# Designing a nanobody against 7,8-dihydroneopterin aldolase

The target is 7,8-dihydroneopterin aldolase from unclassified Flavobacteriales.

Target sequence: MGKIIVRDITTYAYHGCLPSEKKIGGIYKTTLWIQGDFSESEIEDDLNKTIDYEEVSEIVVSEMNKSSDLIENVGRRIIEKMMVNFPNIKKLKVKVVKIKPPINADVPQVEYIIKKKR

Starting nanobody, numbered sequentially along the chain: DVQLVESGGGLVNPGGSLRLSCAASGRLFKYSAMGWFRQAPGKEREFVVAIGSNGNTHDAVSLEGRFTISRDNAKNTVYLQINSLRPEDTAVYYCASEEILGGPATPREELYAYWGQGTLVTVSS

The predicted pose of the binder on its target:
């Protein structure tokens, strides 16, 4: 069972509870750890038998384009959409990073991690 | 990487109109913010208009609304409609794309990572 990692899909998005977050937006980074049976793509060199990275990116960007109050909500939407769209995934981990959250502390980022298996 | 190809430039009379096109590569085009910039002979490149991934636009105030951006995501194409052309509109017009996906329309040239070769618009005087 192989692992594909799509690291740091970088998007601009408008998540958060504060009006300034919803109006101004910010930078978010999403990483996916995808485990499944990729043996056919390893042997046949066939894109249709593996995970298309552009398709993964499109899922992440599409869900990031839907404003949420909590990064936990967008993280859950991403992992659920991935599991539906790619039936060959056995295990999936998603990390959503909010860069420079607007809080009264020097916190460079906040991360939410969610996992799912079939 | 995004590839951008402008077209539609040419010689036009003052008061006329012209529509420029920018063909873009990639299935993620609809999530890219796109902009038009121009550079007149001997001048620095300047912002004209931009469109965000959400369809919102940002226009250079000095151009008085004569420049309209639109996008057709099915054709991976951005358009620049130029109306009431003036001799000072003579320039090379560049299409540009932000690297970050989901971004707003922005006049900030440094946020555009991908650029076309440009198309020349000449307004006779």

All structures and outcomes here are computed predictions about the interface, not measurements.

## The fringe of the interface

What does A33E+E99Q do, given that neither the binder's A33 (CDR1) nor its E99 (CDR3) steadily touches the target?

Result: The variant ranks far worse and cannot be placed reliably on the target. Contacts do not explain this, and neither mutation can be singled out.

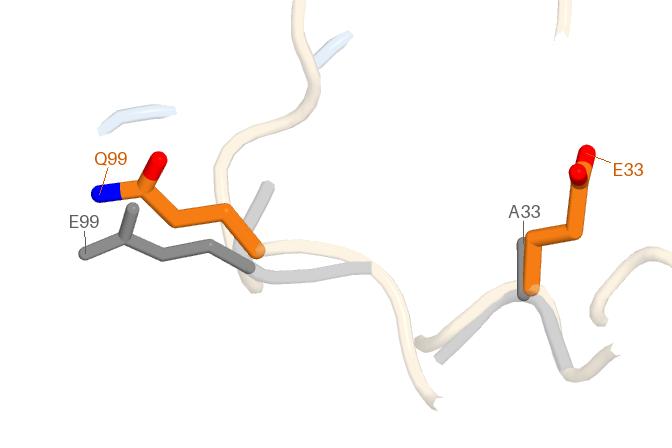
A33E+E99Q on the earlier pose, with old side chains gray, new ones orange and no target residue (blue in other close-ups) near enough to draw. Here and below, any dashes link polar atoms that lie close in one sampled model; the text goes by what most predictions agree on, which may be fewer bonds.

How does G103N fare in CDR3, where the binder's glycine only grazes target Y12?

Result: Predicted affinity falls, and the pose becomes uncertain. A polar amide may be a poor partner for the aromatic ring.

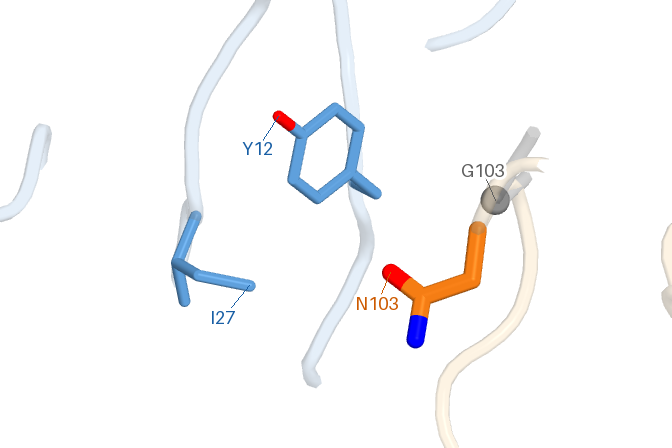
G103N with target Y12 and I27.

## CDR1 and the acidic patch

Binder R27 forms salt bridges with target D52 and E58 and lies against E54, while binder P104 rests on target Y12. What follows from R27L+P104I?

Result: Predicted binding is greatly reduced, with no dependable pose. A positive charge and a rigid proline go together, so either loss could be responsible.

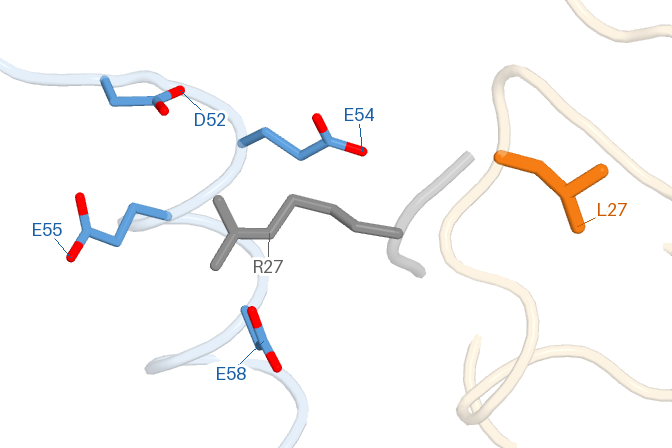
R27L on the earlier pose, with target D52, E54, E55 and E58.

What happens when R27I alone replaces that salt-bridging arginine?

Result: The design ranks worse, and its placement is unclear. A branched hydrocarbon probably offers little to a cluster of carboxylates.

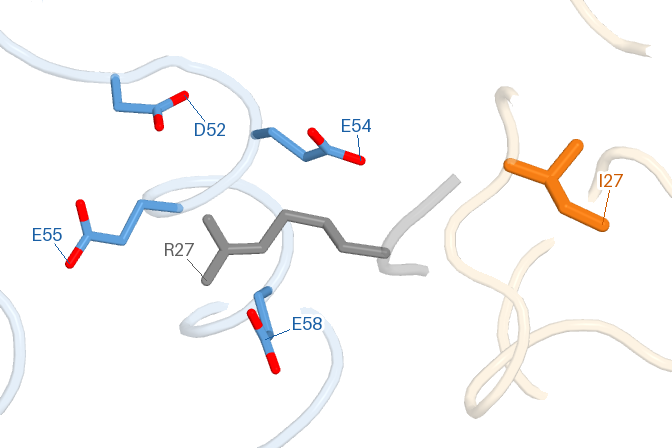
R27I on the earlier pose, with target D52, E54, E55 and E58.

What about R27Y+Y31A, which changes both the arginine and a CDR1 tyrosine lying across target E58, V61 and S62?

Result: Predicted affinity falls sharply, and no reliable pose emerges. Losing the charge, the ring's packing at position 31 or both could account for it.

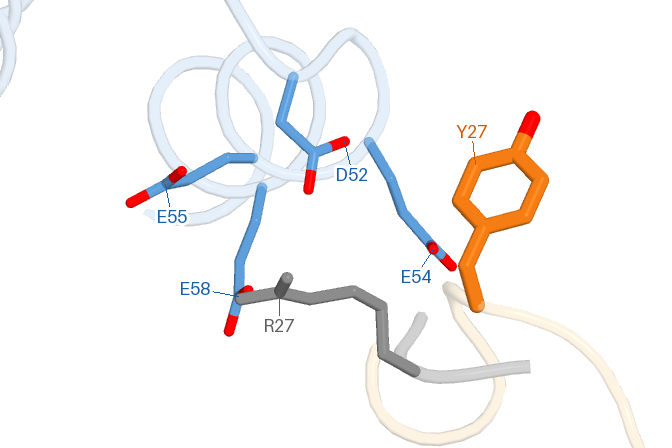
R27Y on the earlier pose, with target D52, E54, E55 and E58.

How does R27K compare, with an amine replacing the group that pairs with target D52 and E58?

Result: Predicted binding is essentially unchanged, and the starting sequence remains the working design. K27 lacks the salt bridges but packs against target E54 and makes a backbone hydrogen bond with it. Positive charge near this patch may matter more than any particular pairing.

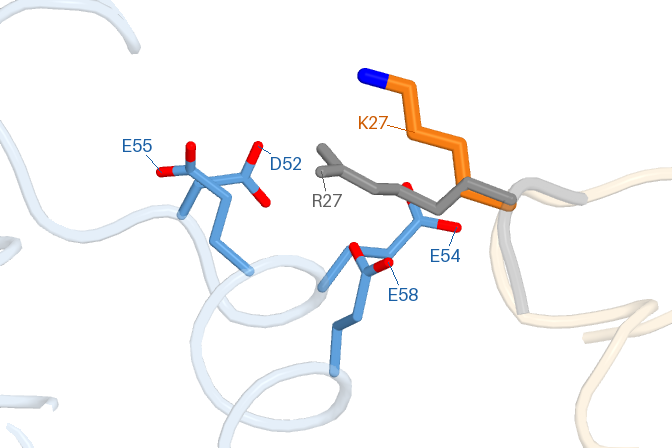
R27K with target D52, E54, E55 and E58.

## CDR3 and CDR2 along the strand and helix

Binder L101 hydrogen-bonds to target Y12, backbone to backbone, and packs against V61 on the target's helix. What does L101Y do?

Result: Predicted affinity rises, and L101Y enters the working design. Y101 keeps both interactions, and its larger ring may fill the space between strand and helix better. Elsewhere, binder Y31 gains contact with target N65, while the salt bridges from binder R27 to D52 and binder K30 to E58 disappear.

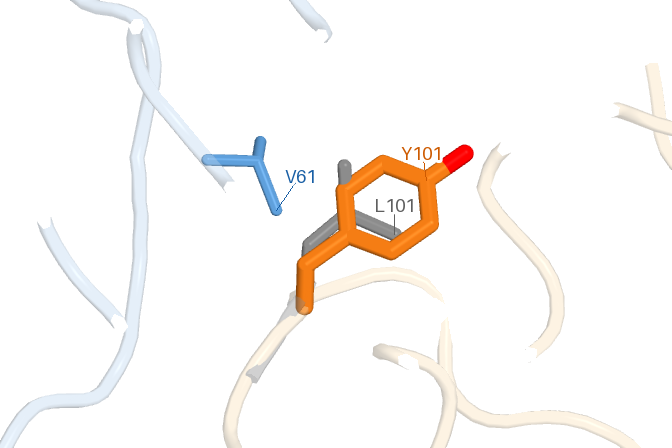
L101Y with target V61.

Next door, binder I100 lies along target T10, T11 and Y12. What is the effect of I100P?

Result: The variant ranks far worse and has no trustworthy pose. Proline likely sacrifices packing and constrains the backbone just where it pairs with the target's strand.

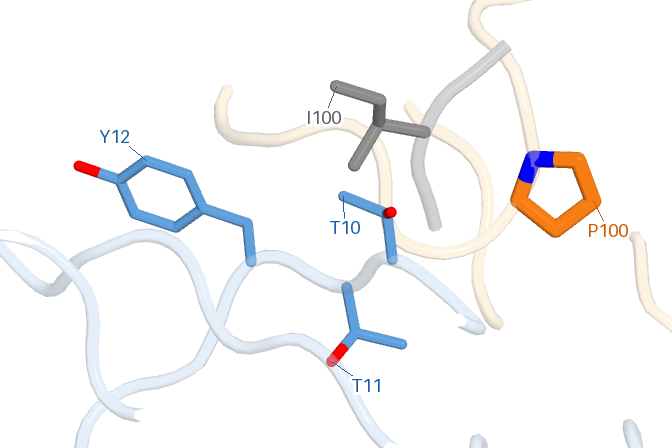
I100P on the earlier pose, with target T10, T11 and Y12.

In CDR2, binder S53 just brushes target N65. How does S53W fare?

Result: It is predicted to impair binding severely, leaving the pose in doubt. There may be no room for so large a ring.

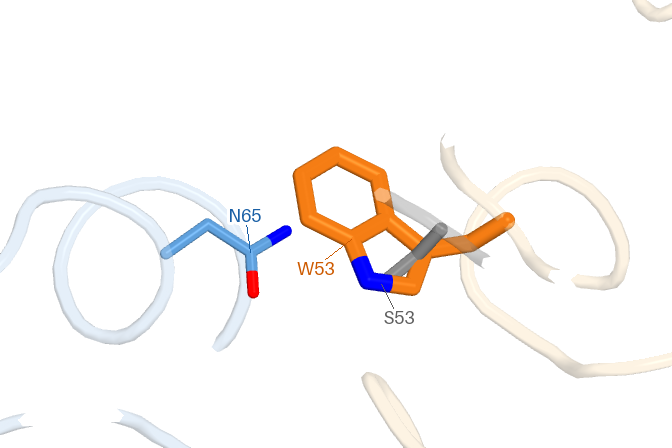
S53W with target N65.

## Packing against the helix

What comes of L28A, which shortens a CDR1 leucine resting against target E58?

Result: Predicted binding is much reduced. A28 has no lasting contact with the target. Binder K30 regains its salt bridge to E58 and binder Y31 packs against that same glutamate, but these apparently cannot replace the leucine's reach.

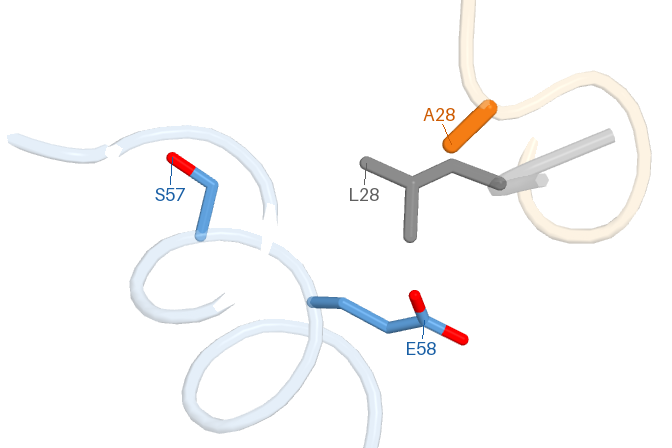
L28A with target S57 and E58.

Binder Y101 meets target V61 with its side chain and Y12 with its backbone. What does Y101T change?

Result: Predicted affinity falls. T101 keeps both interactions, so the contacts alone give no explanation. A smaller side chain probably buries less surface, consistent with tyrosine also outranking leucine.

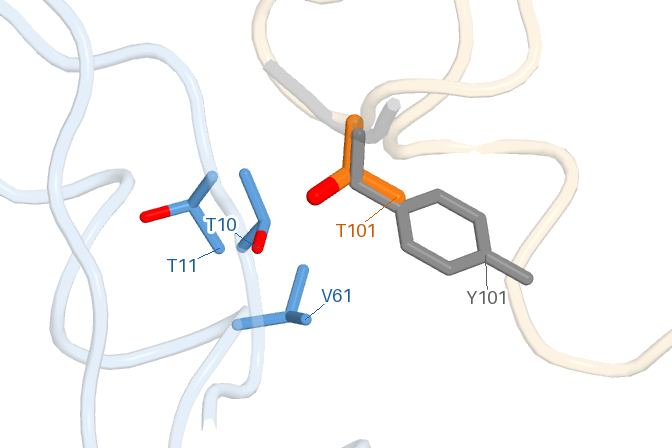
Y101T with target T10, T11 and V61.

How does L28Y do in place of the binder leucine that leans on target E58?

Result: It ranks worse. Y28 hydrogen-bonds to the backbone of target E54 and E58 and packs against S57 and E58, so more contacts need not mean a better design. Since alanine also loses, leucine's size and shape may suit this spot.

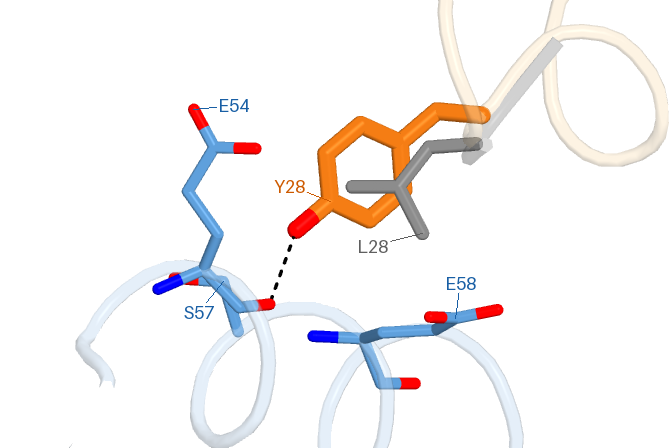
L28Y with target E54, S57 and E58.

## The CDR3 tip and CDR1

Binder G102 makes only glancing contact with target Y12 and Y14. What happens with G102L?

Result: The mutation is predicted to improve binding and joins L101Y in the working design. L102 reaches target V61, M64 and N65, probably covering a partly hydrophobic surface that glycine left bare. In CDR1, R27 recovers its salt bridge to target D52, L28 gains contact with S57, and Y31 trades N65 for E58.

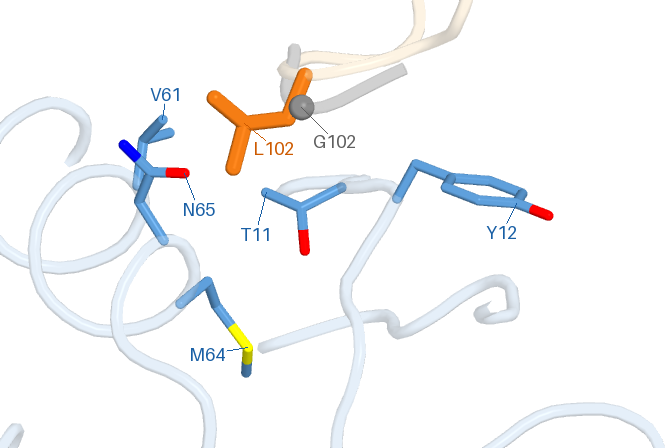
G102L with target T11, Y12, V61, M64 and N65.

What does Y31F do, removing the hydroxyl from the binder ring that lies on target E58 and V61?

Result: Predicted affinity holds about level, and the working design keeps Y31. F31 packs against target E58, V61 and S62, suggesting that the ring matters more than its hydroxyl.

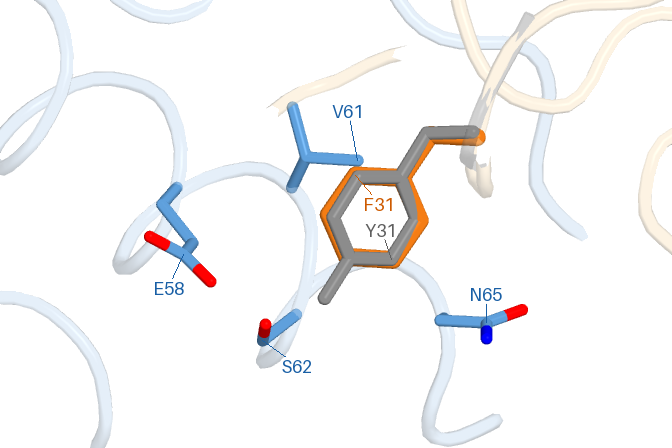
Y31F with target E58, V61, S62 and N65.

How does P104I fare by itself, replacing the binder proline that sits on target Y12?

Result: The design ranks far worse, with no convincing pose. Isoleucine is also nonpolar, so proline's likely contribution is to shape the loop. This mutation may also have contributed to the drop with R27L+P104I.

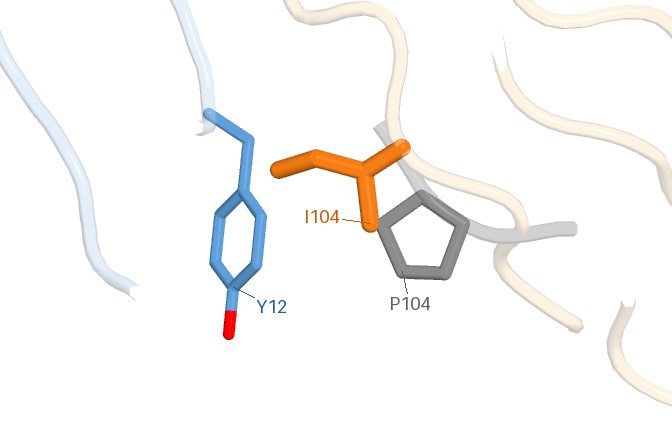
P104I with target Y12.

Binder Y31 covers target E58 and V61, and binder L102 covers V61, M64 and N65. What follows from Y31I+L102Y?

Result: Predicted affinity falls steeply, and the binder's position becomes uncertain. Losing a flat ring at 31 or crowding the helix at 102 could be the cause, but this trial cannot separate them.

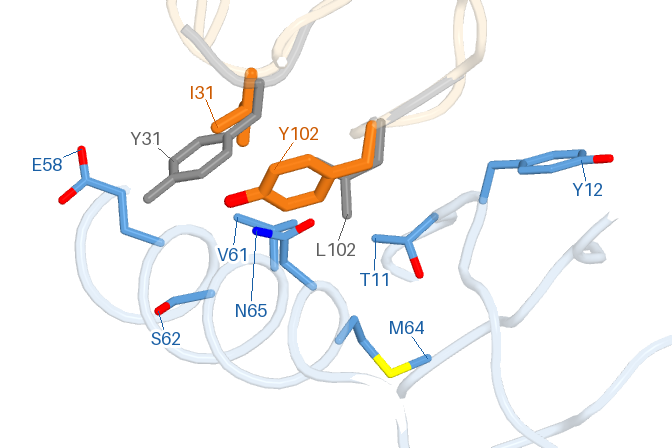
Y31I+L102Y with target T11, Y12, E58, V61, S62, M64 and N65.

What about L102A, which trims the binder side chain touching target V61, M64 and N65?

Result: Predicted binding is greatly reduced. A102 only skims target T11, Y12 and N65. Like glycine, it seems too small to cover the helix surface.

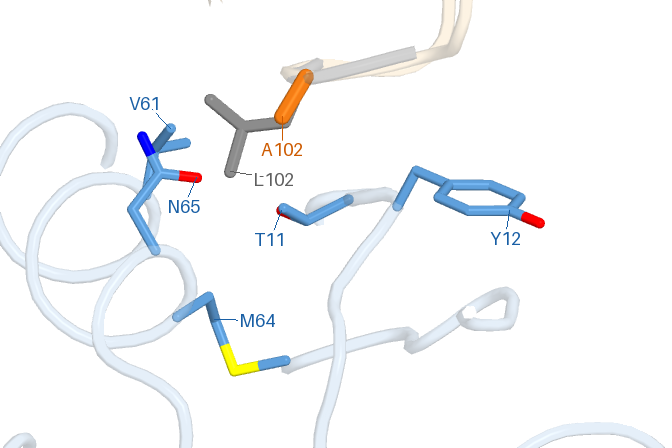
L102A with target T11, Y12, V61, M64 and N65.

Binder E99 has no steady target contact, and binder G103 grazes target Y12. What does E99D+G103I do?

Result: The pair ranks better, and both mutations enter the working design. I103 packs against target Y12, D99 lightly touches T10, and binder I100 loses contact with target I27. A nonpolar partner for Y12 is a plausible reason and would fit asparagine's poorer showing at 103, but neither mutation is tested alone.

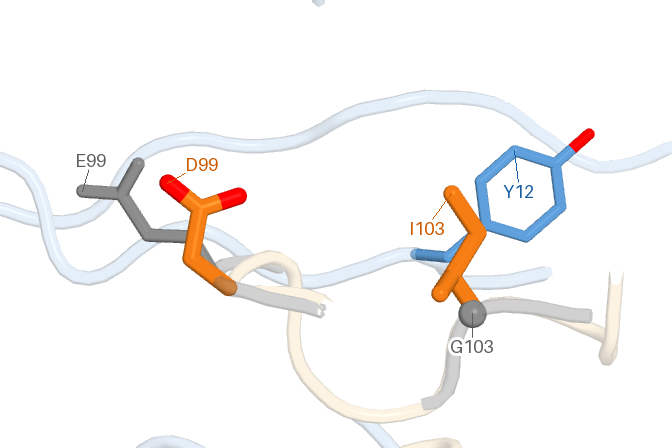
E99D+G103I with target Y12.

## What the target asks of a binder

The best design carries E99D+L101Y+G102L+G103I, all in CDR3. It ranks far better than the start, and its predicted interface is moderately confident.

Final sequence: DVQLVESGGGLVNPGGSLRLSCAASGRLFKYSAMGWFRQAPGKEREFVVAIGSNGNTHDAVSLEGRFTISRDNAKNTVYLQINSLRPEDTAVYYCASEDIYLIPATPREELYAYWGQGTLVTVSS

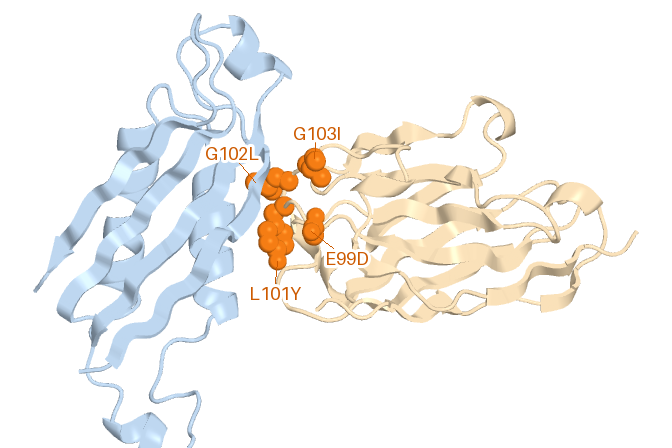
The whole final complex, with the target pale blue, the binder pale orange and side chains that differ from the start as orange spheres.

Along the target's strand, the predictions favor backbone pairing surrounded by nonpolar packing. Binder Y101 hydrogen-bonds to the backbone of target T10 and Y12 and packs against I9, T11 and V61, with its large ring preferred to leucine or threonine. Binder I100 lies along T10 to Y12, and binder I103 and P104 both meet Y12, though the evidence for I103 is shared with D99.

On the target's helix, the predictions favor leucine at binder position 102 against V61, M64 and N65, leucine at 28 against S57 and E58, and an aromatic ring at 31 over E58 and V61. The target's acidic patch around D52, E54 and E58 suits arginine or lysine at binder position 27, and binder K30 adds a salt bridge to E58.

In the binder, the predictions argue against losing the charge at 27, shrinking 28, 101 or 102, and placing tyrosine at 28, tryptophan at 53 or asparagine at 103. They also favor keeping proline at 104 and avoiding it at 100.